# Computational notebook: a nanobody against RaiA

Target, the bacterial ribosome-associated translation inhibitor RaiA: MQVLIRGHETAVQPRWRDHIYDRLTKLDRFEERIVRIEFFLTTSHHHLKGIETCHITMKVPRKTVSVKKSADTMIEAIDAACKVVEREVHKLFKDIKERHRRAKETREVKQGLVTYITGGR

Starting nanobody, numbered sequentially like the target: EVQLVESGGGLVQPGGSLRLSCTTSTSLFRKFGMGWYRQAPGKQRELVASITSDGSTFYADSMKGRFTISRDNARNTVFLEMNNLTTEDTAVYYCNAFRYDRGGRRQRYWGQGTQVTVSS

Modelled complex:
Amino acid sequence: MQVLIRGHETAVQPRWRDHIYDRLTKLDRFEERIVRIEFFLTTSHHHLKGIETCHITMKVPRKTVSVKKSADTMIEAIDAACKVVEREVHKLFKDIKERHRRAKETREVKQGLVTYITGGR
Amino acid sequence: EVQLVESGGGLVQPGGSLRLSCTTSTSLFRKFGMGWYRQAPGKQRELVASITSDGSTFYADSMKGRFTISRDNARNTVFLEMNNLTTEDTAVYYCNAFRYDRGGRRQRYWGQGTQVTVSS
């Protein structure tokens, strides 16, 4: 898995980078299945609430997942975006595992690709 | 350099139980995701169970309900409780530790392995 972390018109603060890598540690068992994950961090120079933004683009074979979250702080925006990515990764690979388990059950539930999530809670 | 030392392997009868332990040398243990892998002769190494730094667990399908992974951050130790063992569980079991460092480098460490043998 290739990891890229960028700021839009701002330097990426070390504490943001450290926090991202702590969150990415939770994706370890999927690391070989993820081609690339990119973080694009946008901050307010005016310190306006709800405009610290974390945009994650995750490339897996044949799919791209994009998540954008805004919050009062960059750490909160990173956490919110990472939670969505973690759920989507679980869904993507649950379909493979669900087929094997569903050999003992009656049917398979297909998951869709999440295209975006608005910046609410 | 992180050192991982497994213990608790051995010979057990089918239907029996074992508890594996893996102790780490690092004070950064709580930042690591931990896992148990196994390798039977002539087979590829496979994930058995993993536990994140914050305690979330994952199990391979064939181990679900029989195995339990846990961690003790105070003792820098990860455990695997294995119940209802069968001869198909015979393998060398490896402890694994993983994190990204501050530079984004992958830090992955393996123990030497502990043999688990299930036979009647």
């Amino acid at each position: 898995m290739q990891v890229l972390i960028r700021g839009h018109e701002t330097a990426v603060q070390p504490r943001w980078r450290d926090h991202i890598y702590d969150r990415l540690t939770k994706l370890d068992r999927f690391e070989e299945r993820i081609v690339r994950i990119e973080f694009f961090l946008t901050t307010s120079h005016h310190h306006l609430k709800g405009i610290e933004t974390c945009h994650i683009t995750m490339k897996v074979p044949r799919k791209t997942v994009s998540v954008k979250k805004s919050a009062d702080t960059m750490i909160e925006a990173i956490d919110a975006a990472c939670k969505v990515v973690e759920r989507e990764v679980h869904k993507l690979f649950k379909d493979i595992k669900e087929r094997h388990r569903r050999a003992k059950e009656t049917r398979e539930v297909k998951q869709g690709l999440v295209t975006y999530i608005t910046g609410g809670r | 350099e992180v050192q991982l030392v497994e213990s608790g392997g051995g010979l057990v009868q089918p239907g029996g139980s074992l508890r594996l332990s893996c102790t780490t040398s690092t004070s950064l243990f709580r930042k690591f995701g931990m896992g148990w892998y196994r390798q039977a002769p002539g087979k590829q190494r496979e994930l058995v169970a993993s536990i994140t730094s914050d305690g979330s667990t994952f199990y391979a399908d064939s181990m679900k309900g029989r195995f339990t992974i846990s961690r003790d951050n105070a003792r820098n130790t990860v455990f695997l409780e294995m119940n209802n063992l069968t001869t198909e569980d015979t393998a060398v079991y490896y402890c694994n530790a993983f994190r990204y460092d501050r530079g984004g480098r992958r830090q992955r460490y393996w123990g030497q392995g502990t043999q688990v043998t299930v036979s009647s």

Every structure and every binding outcome here is computed, not measured, and any of them could be mistaken.

## CDR1 and CDR2 along Asp22, Thr25 and Lys26

Step 1 makes the replacements T52F/S53T in CDR2 of the nanobody. In the starting design, Thr52 rests against target Lys26, while its neighbor Ser53 has no lasting contact with the target. Predicted binding is stronger with the pair in place, so both replacements are carried forward into the baseline. Phe52 now covers both Thr25 and Lys26, and Thr53 lightly touches Asp22 and Thr25. The pose also shifts, and Ser56 gains a hydrogen bond to Lys26. A likely reason is the larger surface that an aromatic ring offers, though the two replacements are not tested apart.

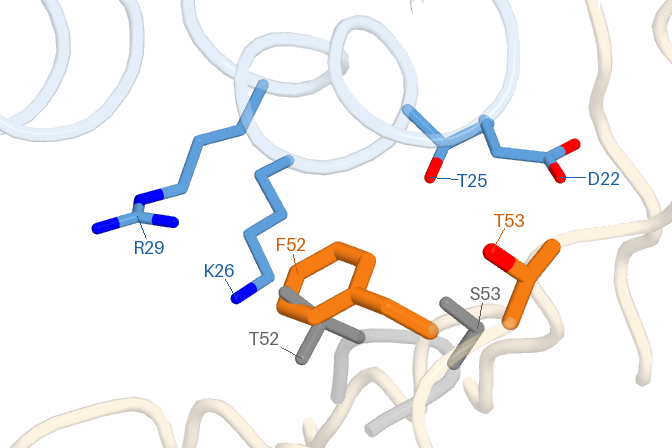
Close-up of T52F/S53T near target Asp22, Thr25, Lys26 and Arg29, with the old side chains gray, the new ones orange and the target's residues blue. Throughout, dashed lines are the polar contacts of just the one model drawn; some don't hold up in repeat predictions, and the text doesn't count them.

Step 2 combines K31L/G33A in CDR1 with F52T/F58Y in CDR2. In the baseline, Lys31 forms a salt bridge with target Asp22, Gly33 has no steady contact, Phe52 covers Thr25 and Lys26, and Phe58 lies against Arg29. The calculation strongly disfavors this combination, and the baseline stays as it was. Leu31 finds no steady partner, Thr52 keeps only Lys26, and Tyr58 moves from Arg29 to Lys26. There are gains too: Ala33 reaches Thr25, and Thr53 hydrogen-bonds to Asp22. One plausible cost is the missing charge at position 31, since leucine cannot pair with an acid, but four changes at once leave the blame shared.

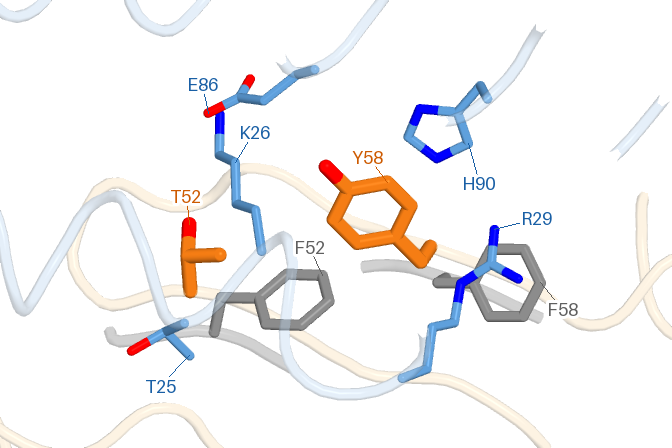
Close-up of F52T/F58Y, with target Thr25, Lys26, Arg29, Glu86 and His90 drawn.

## Charged positions in CDR2 and CDR3

Step 3 tries F52N/D54S in CDR2 with G103A/R106K in CDR3. Phe52 covers Thr25 and Lys26, Asp54 forms a salt bridge with Lys26, Gly103 grazes Tyr21, and Arg106 pairs with both Asp28 and Glu31. The modelled interaction gets much weaker, so none of the four is kept. Asn52 still meets Thr25 but not Lys26, and Ser54 hydrogen-bonds to Asp22 instead of pairing with Lys26. Ser56 loses its own bond to Lys26 as well. Lys106 keeps both acidic partners, and the backbone of Ala103 bonds to Gln2. The weaker hold on Lys26 is the likeliest explanation, because an uncharged serine cannot replace aspartate's salt bridge.

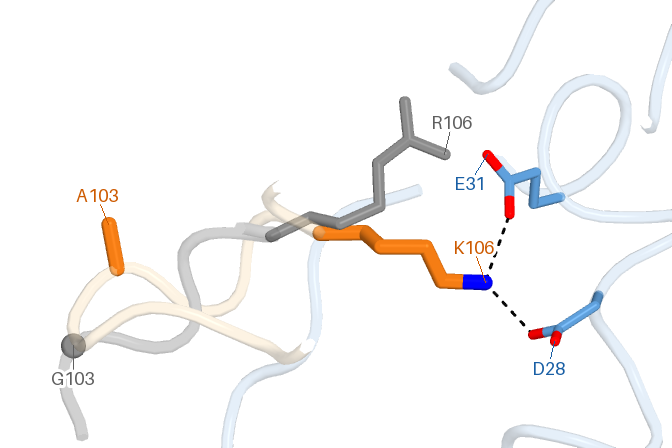
Close-up of G103A/R106K beside target Asp28 and Glu31, with the old binder laid onto the new pose.

Step 4 places tyrosine at two charged positions, D54Y/R106Y. The baseline's Asp54 pairs with Lys26 of the target, and its Arg106 pairs with Asp28 and Glu31. The variant is expected to be a much weaker binder, and the baseline is unchanged. The model gives no trustworthy placement for it, so new contacts cannot be read. Tyrosine is normally neutral, so both replacements probably give up charge pairing, but the step does not show which matters more.

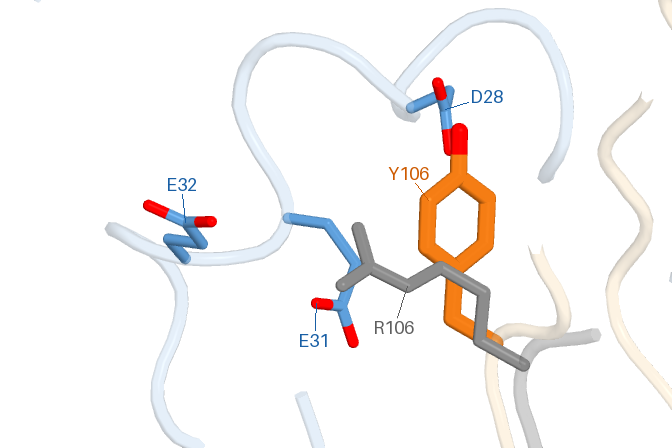
Close-up of R106Y near target Asp28, Glu31 and Glu32, with the variant laid onto the earlier design's pose.

## The CDR3 loop around Tyr21 and Leu24

Step 5 joins T53Y in CDR2 to D101I/G104F/R108Y in CDR3. Thr53 lightly touches Asp22 and Thr25, and Asp101 does the same with Tyr21. Gly104 hydrogen-bonds to Tyr21 through its backbone, and Arg108 forms a salt bridge with Asp28. Predicted affinity decreases sharply, and all four replacements are dropped. No reliable pose emerges from which to describe new contacts. Bulk may be part of the problem, since phenylalanine puts a large ring where glycine has no side chain, yet the loss of Arg108's charge could matter just as much.

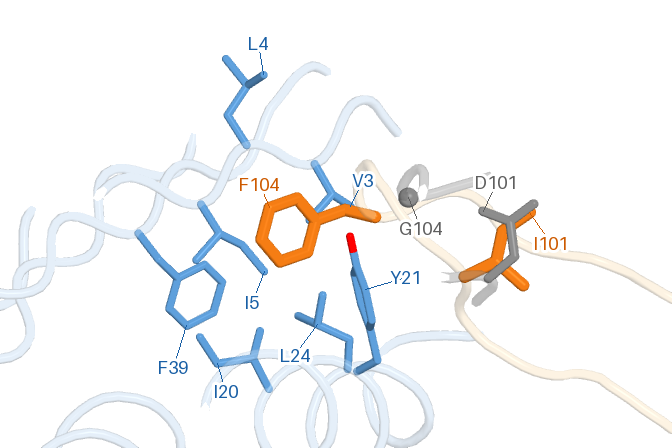
Close-up of D101I/G104F with target Val3, Leu4, Ile5, Ile20, Tyr21, Leu24 and Phe39, the variant laid onto the earlier design's pose.

Step 6 makes K31N/Y100I, one replacement in CDR1 and one in CDR3. Lys31 pairs with Asp22, while Tyr100 nestles among Met1, Val3, Tyr21 and Leu24 of the target. This pair too is predicted to bind far less strongly, leaving the baseline in place. Asn31 has no steady contact, and Ile100 keeps Tyr21 and Leu24 but no longer reaches Met1 or Val3. Isoleucine is greasy but smaller than tyrosine and lacks its ring, which may explain the reduced coverage. The salt bridge at position 31 disappears in the same step, so neither change can be blamed alone.

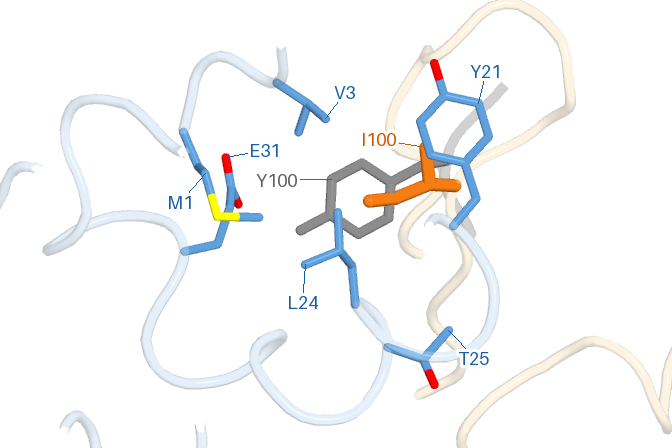
Close-up of Y100I with target Met1, Val3, Tyr21, Leu24, Thr25 and Glu31.

Step 7 introduces S56T in CDR2 and F98G/D101P/G103R in CDR3. Ser56 hydrogen-bonds to Lys26, Phe98 sits against Thr25 and Asp28, and both Asp101 and Gly103 only graze Tyr21. The calculation disfavors the set by a wide margin, and nothing is carried forward. The predicted complex is too uncertain to show where the new residues go. Removing the entire side chain at position 98 plausibly leaves Thr25 and Asp28 less covered, though the other three changes may contribute.

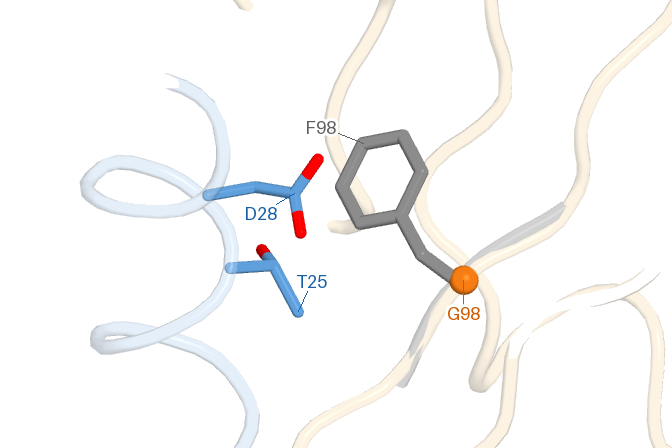
Close-up of F98G near target Thr25 and Asp28, with the variant laid onto the earlier design's pose.

## Around Asp18, Tyr21 and Thr25

Step 8 turns four residues into tyrosine: F52Y/F58Y in CDR2 and F98Y/R102Y in CDR3. Phe52 covers Thr25 and Lys26, Phe58 lies on Arg29, and Phe98 meets Thr25 and Asp28. Arg102 forms a salt bridge with Asp18, while its backbone hydrogen-bonds to Tyr21. Predicted binding is about the same, so the baseline remains. The three aromatic swaps keep their neighbors, and Tyr98 adds a side-chain hydrogen bond to the backbone of Thr25. Tyr102 gives up the Asp18 salt bridge for contact with Arg17, but retains the backbone bond. Tyrosine resembles phenylalanine in size and aromaticity, which fits the small net effect, although gains and losses could also be canceling.

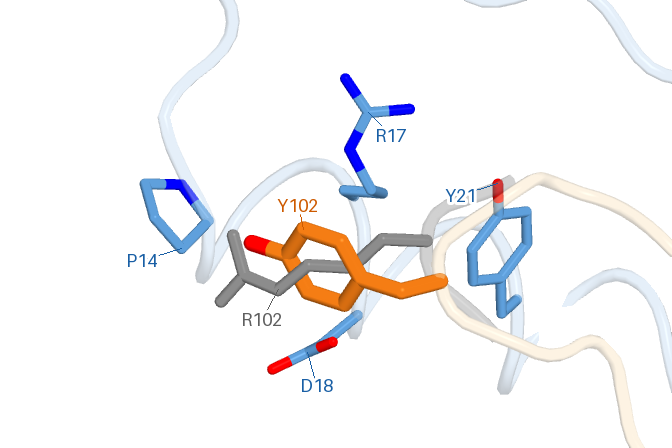
Close-up of R102Y with target Pro14, Arg17, Asp18 and Tyr21.

Step 9 changes two CDR3 arginines, R102L/R108E. Arg102 pairs with Asp18 and bonds to Tyr21 through its backbone; Arg108 pairs with Asp28. The modelled interaction becomes much weaker, and the baseline keeps both arginines. No dependable arrangement of the variant is available. At position 108, glutamate would bring a negative charge toward the negative Asp28, a likely source of repulsion, but the part played by Leu102 is not separated out.

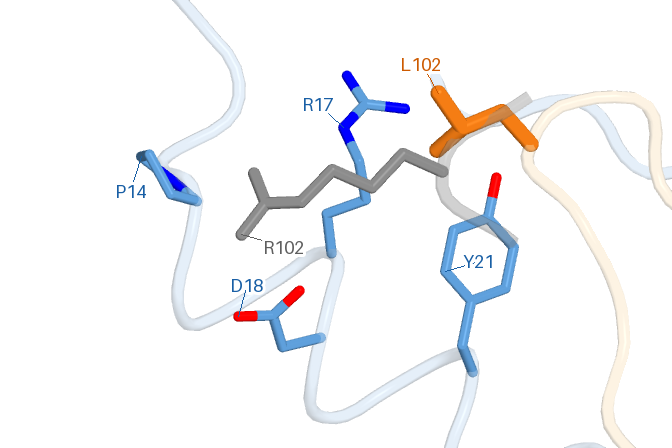
Close-up of R102L near target Pro14, Arg17, Asp18 and Tyr21, with the variant laid onto the earlier design's pose.

Step 10 combines S56T in CDR2 with Y100E/R102T/G104N in CDR3. Ser56 bonds to Lys26, and Tyr100 touches Met1, Val3, Tyr21 and Leu24. Arg102 pairs with Asp18, and the backbones of Arg102 and Gly104 both hydrogen-bond to Tyr21. The result is expected to be a far weaker binder, so the baseline stands. The model cannot place the variant with confidence. Glutamate's charge is a poor match for the largely greasy surroundings of Tyr100, which may account for some of the drop.

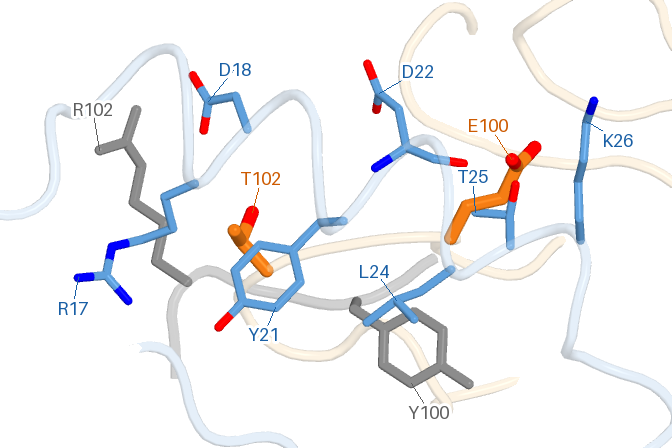
Close-up of Y100E/R102T with target Arg17, Asp18, Tyr21, Asp22, Leu24, Thr25 and Lys26, the variant laid onto the earlier design's pose.

Step 11 makes R99L/G104S in CDR3. Arg99 has only a slight contact with Thr25, whereas the backbone of Gly104 hydrogen-bonds to Tyr21. Predicted affinity falls steeply, and neither replacement is adopted. Again the pose is too doubtful to interpret. The old contacts do not explain so large a drop; serine's added side chain may disturb the loop at position 104, but that is only a possibility.

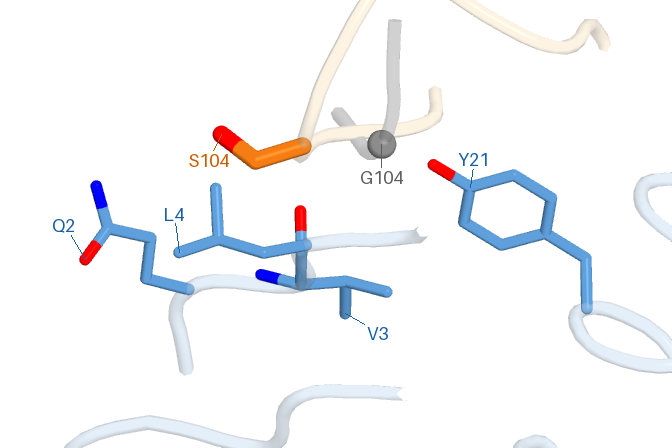
Close-up of G104S near target Gln2, Val3, Leu4 and Tyr21.

## From Met1 across to Glu31

Step 12 tests Y100G/R106H in CDR3. Tyr100 covers Met1, Val3, Tyr21 and Leu24, and Arg106 forms salt bridges with Asp28 and Glu31. The calculation comes out heavily against the pair, and the baseline does not change. Without a credible pose, the new contacts stay unknown. Glycine has no side chain to cover the patch under Tyr100, a plausible cost, while histidine's weaker tendency to carry a positive charge could add to it.

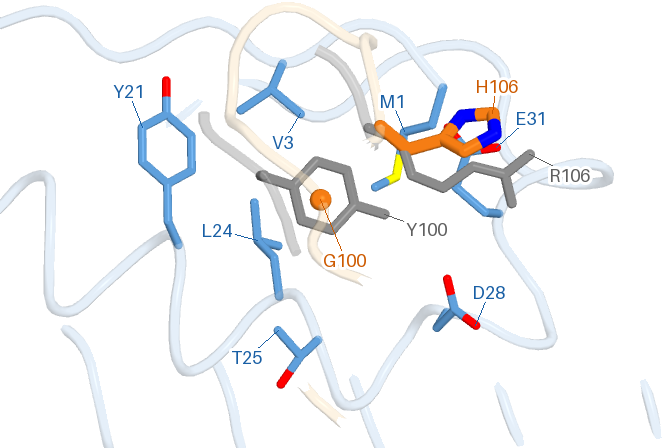
Close-up of Y100G/R106H with target Met1, Val3, Tyr21, Leu24, Thr25, Asp28 and Glu31, the variant laid onto the earlier design's pose.

Step 13 brings together G33V in CDR1, T53N/F58Y in CDR2 and D101G in CDR3. Gly33 lacks a steady contact, Thr53 lightly touches Asp22 and Thr25, Phe58 lies against Arg29, and Asp101 grazes Tyr21. Predicted binding is much weaker, and the four replacements are set aside. Val33 does reach Thr25, Asn53 behaves much like Thr53, and Tyr58 stays on Arg29. Elsewhere, Phe52 leaves Thr25, Ser56 loses Lys26, and Arg106 trades its salt bridge with Asp28 for a hydrogen bond to the backbone of Met1. These losses probably outweigh the new valine contact, but they follow a shift of the whole pose and cannot be traced to one replacement.

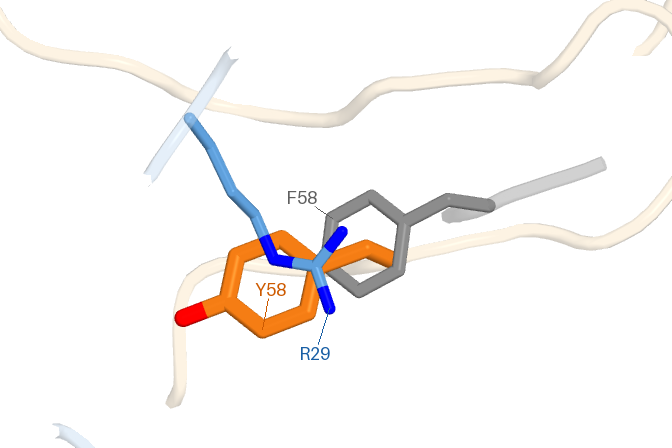
Close-up of F58Y beside target Arg29.

Step 14 makes F58Y/R106K, in CDR2 and CDR3. Phe58 lies against Arg29, and Arg106 pairs with Asp28 and Glu31. Predicted binding is stronger, and both replacements join the baseline. Tyr58 still lies on Arg29, and Lys106 keeps both salt bridges. The swaps preserve the ring and the positive charge, which explains why the contacts survive; the listed contacts do not explain the improvement itself.

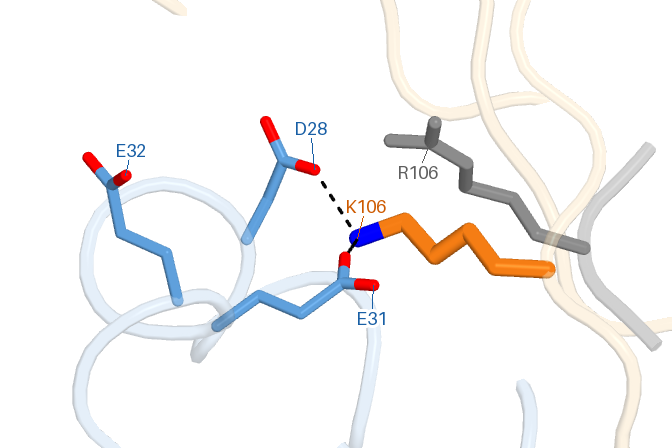
Close-up of R106K with target Asp28, Glu31 and Glu32.

Step 15 combines G33A in CDR1 with F98L/R102S/Q107L in CDR3. Gly33 has no steady contact, Phe98 meets Thr25 and Asp28, Arg102 now only brushes Arg17 and Tyr21, and Gln107 touches nothing lasting. The calculation favors the set, and all four replacements enter the baseline. Ala33 gains Thr25, Leu98 keeps both of its neighbors, Ser102 remains a light contact, and Leu107 still has none. Thr53 gains a hydrogen bond to Asp22, while Lys31 loses its salt bridge there. Tyr100 picks up Thr25 but leaves Met1, and Gly104 loses its bond to Tyr21. Extra nonpolar contact at Thr25 may help, but the gain belongs to the set as a whole.

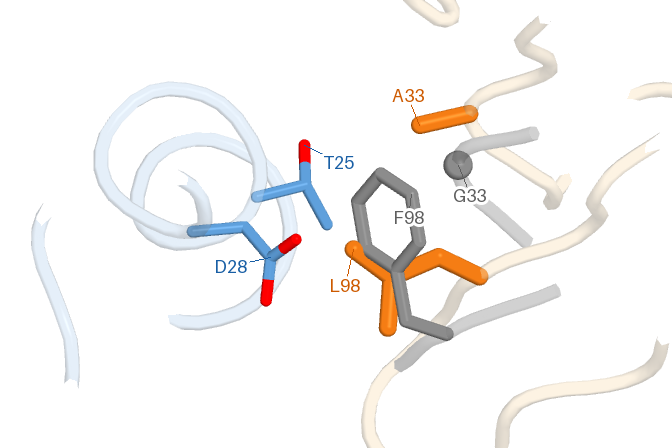
Close-up of G33A/F98L near target Thr25 and Asp28.

## The finished design

The last baseline is the overall best, and its predicted binding is far stronger than that of the starting nanobody. It carries G33A/T52F/S53T/F58Y/F98L/R102S/R106K/Q107L.

Final nanobody: EVQLVESGGGLVQPGGSLRLSCTTSTSLFRKFAMGWYRQAPGKQRELVASIFTDGSTYYADSMKGRFTISRDNARNTVFLEMNNLTTEDTAVYYCNALRYDSGGRKLRYWGQGTQVTVSS

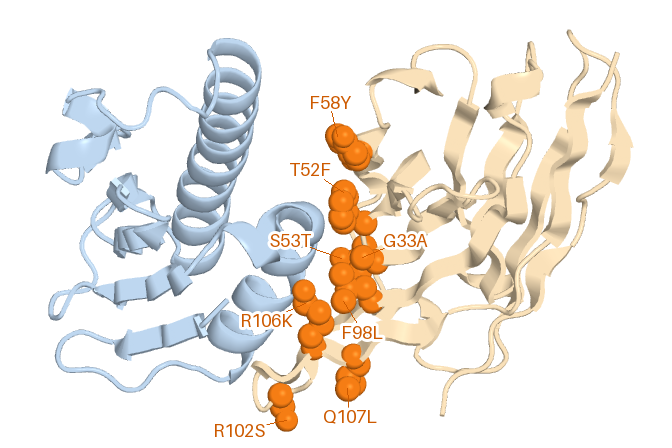
The whole final complex, with the target pale blue, the binder pale orange, and the side chains that differ from the start shown as orange spheres.

## What this target wants from a binder

The predictions favor a binder that matches the alternating charges of one RaiA helix while covering the less polar surface between them. In CDR2, position 52 suits a large aromatic side chain over Thr25 and Lys26: phenylalanine is kept, and tyrosine appears in a set that scores about even. Asp54 supplies the negative charge for Lys26, and Ser56 adds a hydrogen bond. An aromatic residue at 58 suits Arg29, but tyrosine there occurs in both favored and disfavored sets, so it is no guarantee.

In CDR3, position 106 needs a positive charge facing Asp28 and Glu31. Lysine and arginine both make those pairs, while tyrosine and histidine appear only in weaker sets. Arg108 likewise suits Asp28, and an acid there is best avoided. Tyr100 is worth keeping against Tyr21 and Leu24, since isoleucine, glutamate and glycine all accompany large predicted losses. Position 98 accepts phenylalanine, tyrosine or leucine, so nonpolar bulk seems to matter more than a ring; glycine is a poor bet.

Other positions call for more caution. Alanine at 33 can touch Thr25, but it appears in both a weaker and a stronger set. Position 102 tolerates serine in the final design, so its early salt bridge with Asp18 is not essential. Lys31 also loses its salt bridge in the final design, though replacing it coincides with weaker predictions. Gly104 is best left alone, as every substitution there comes in a disfavored set. Most of these replacements were tested in groups, so these are preferences to test one at a time, not settled rules.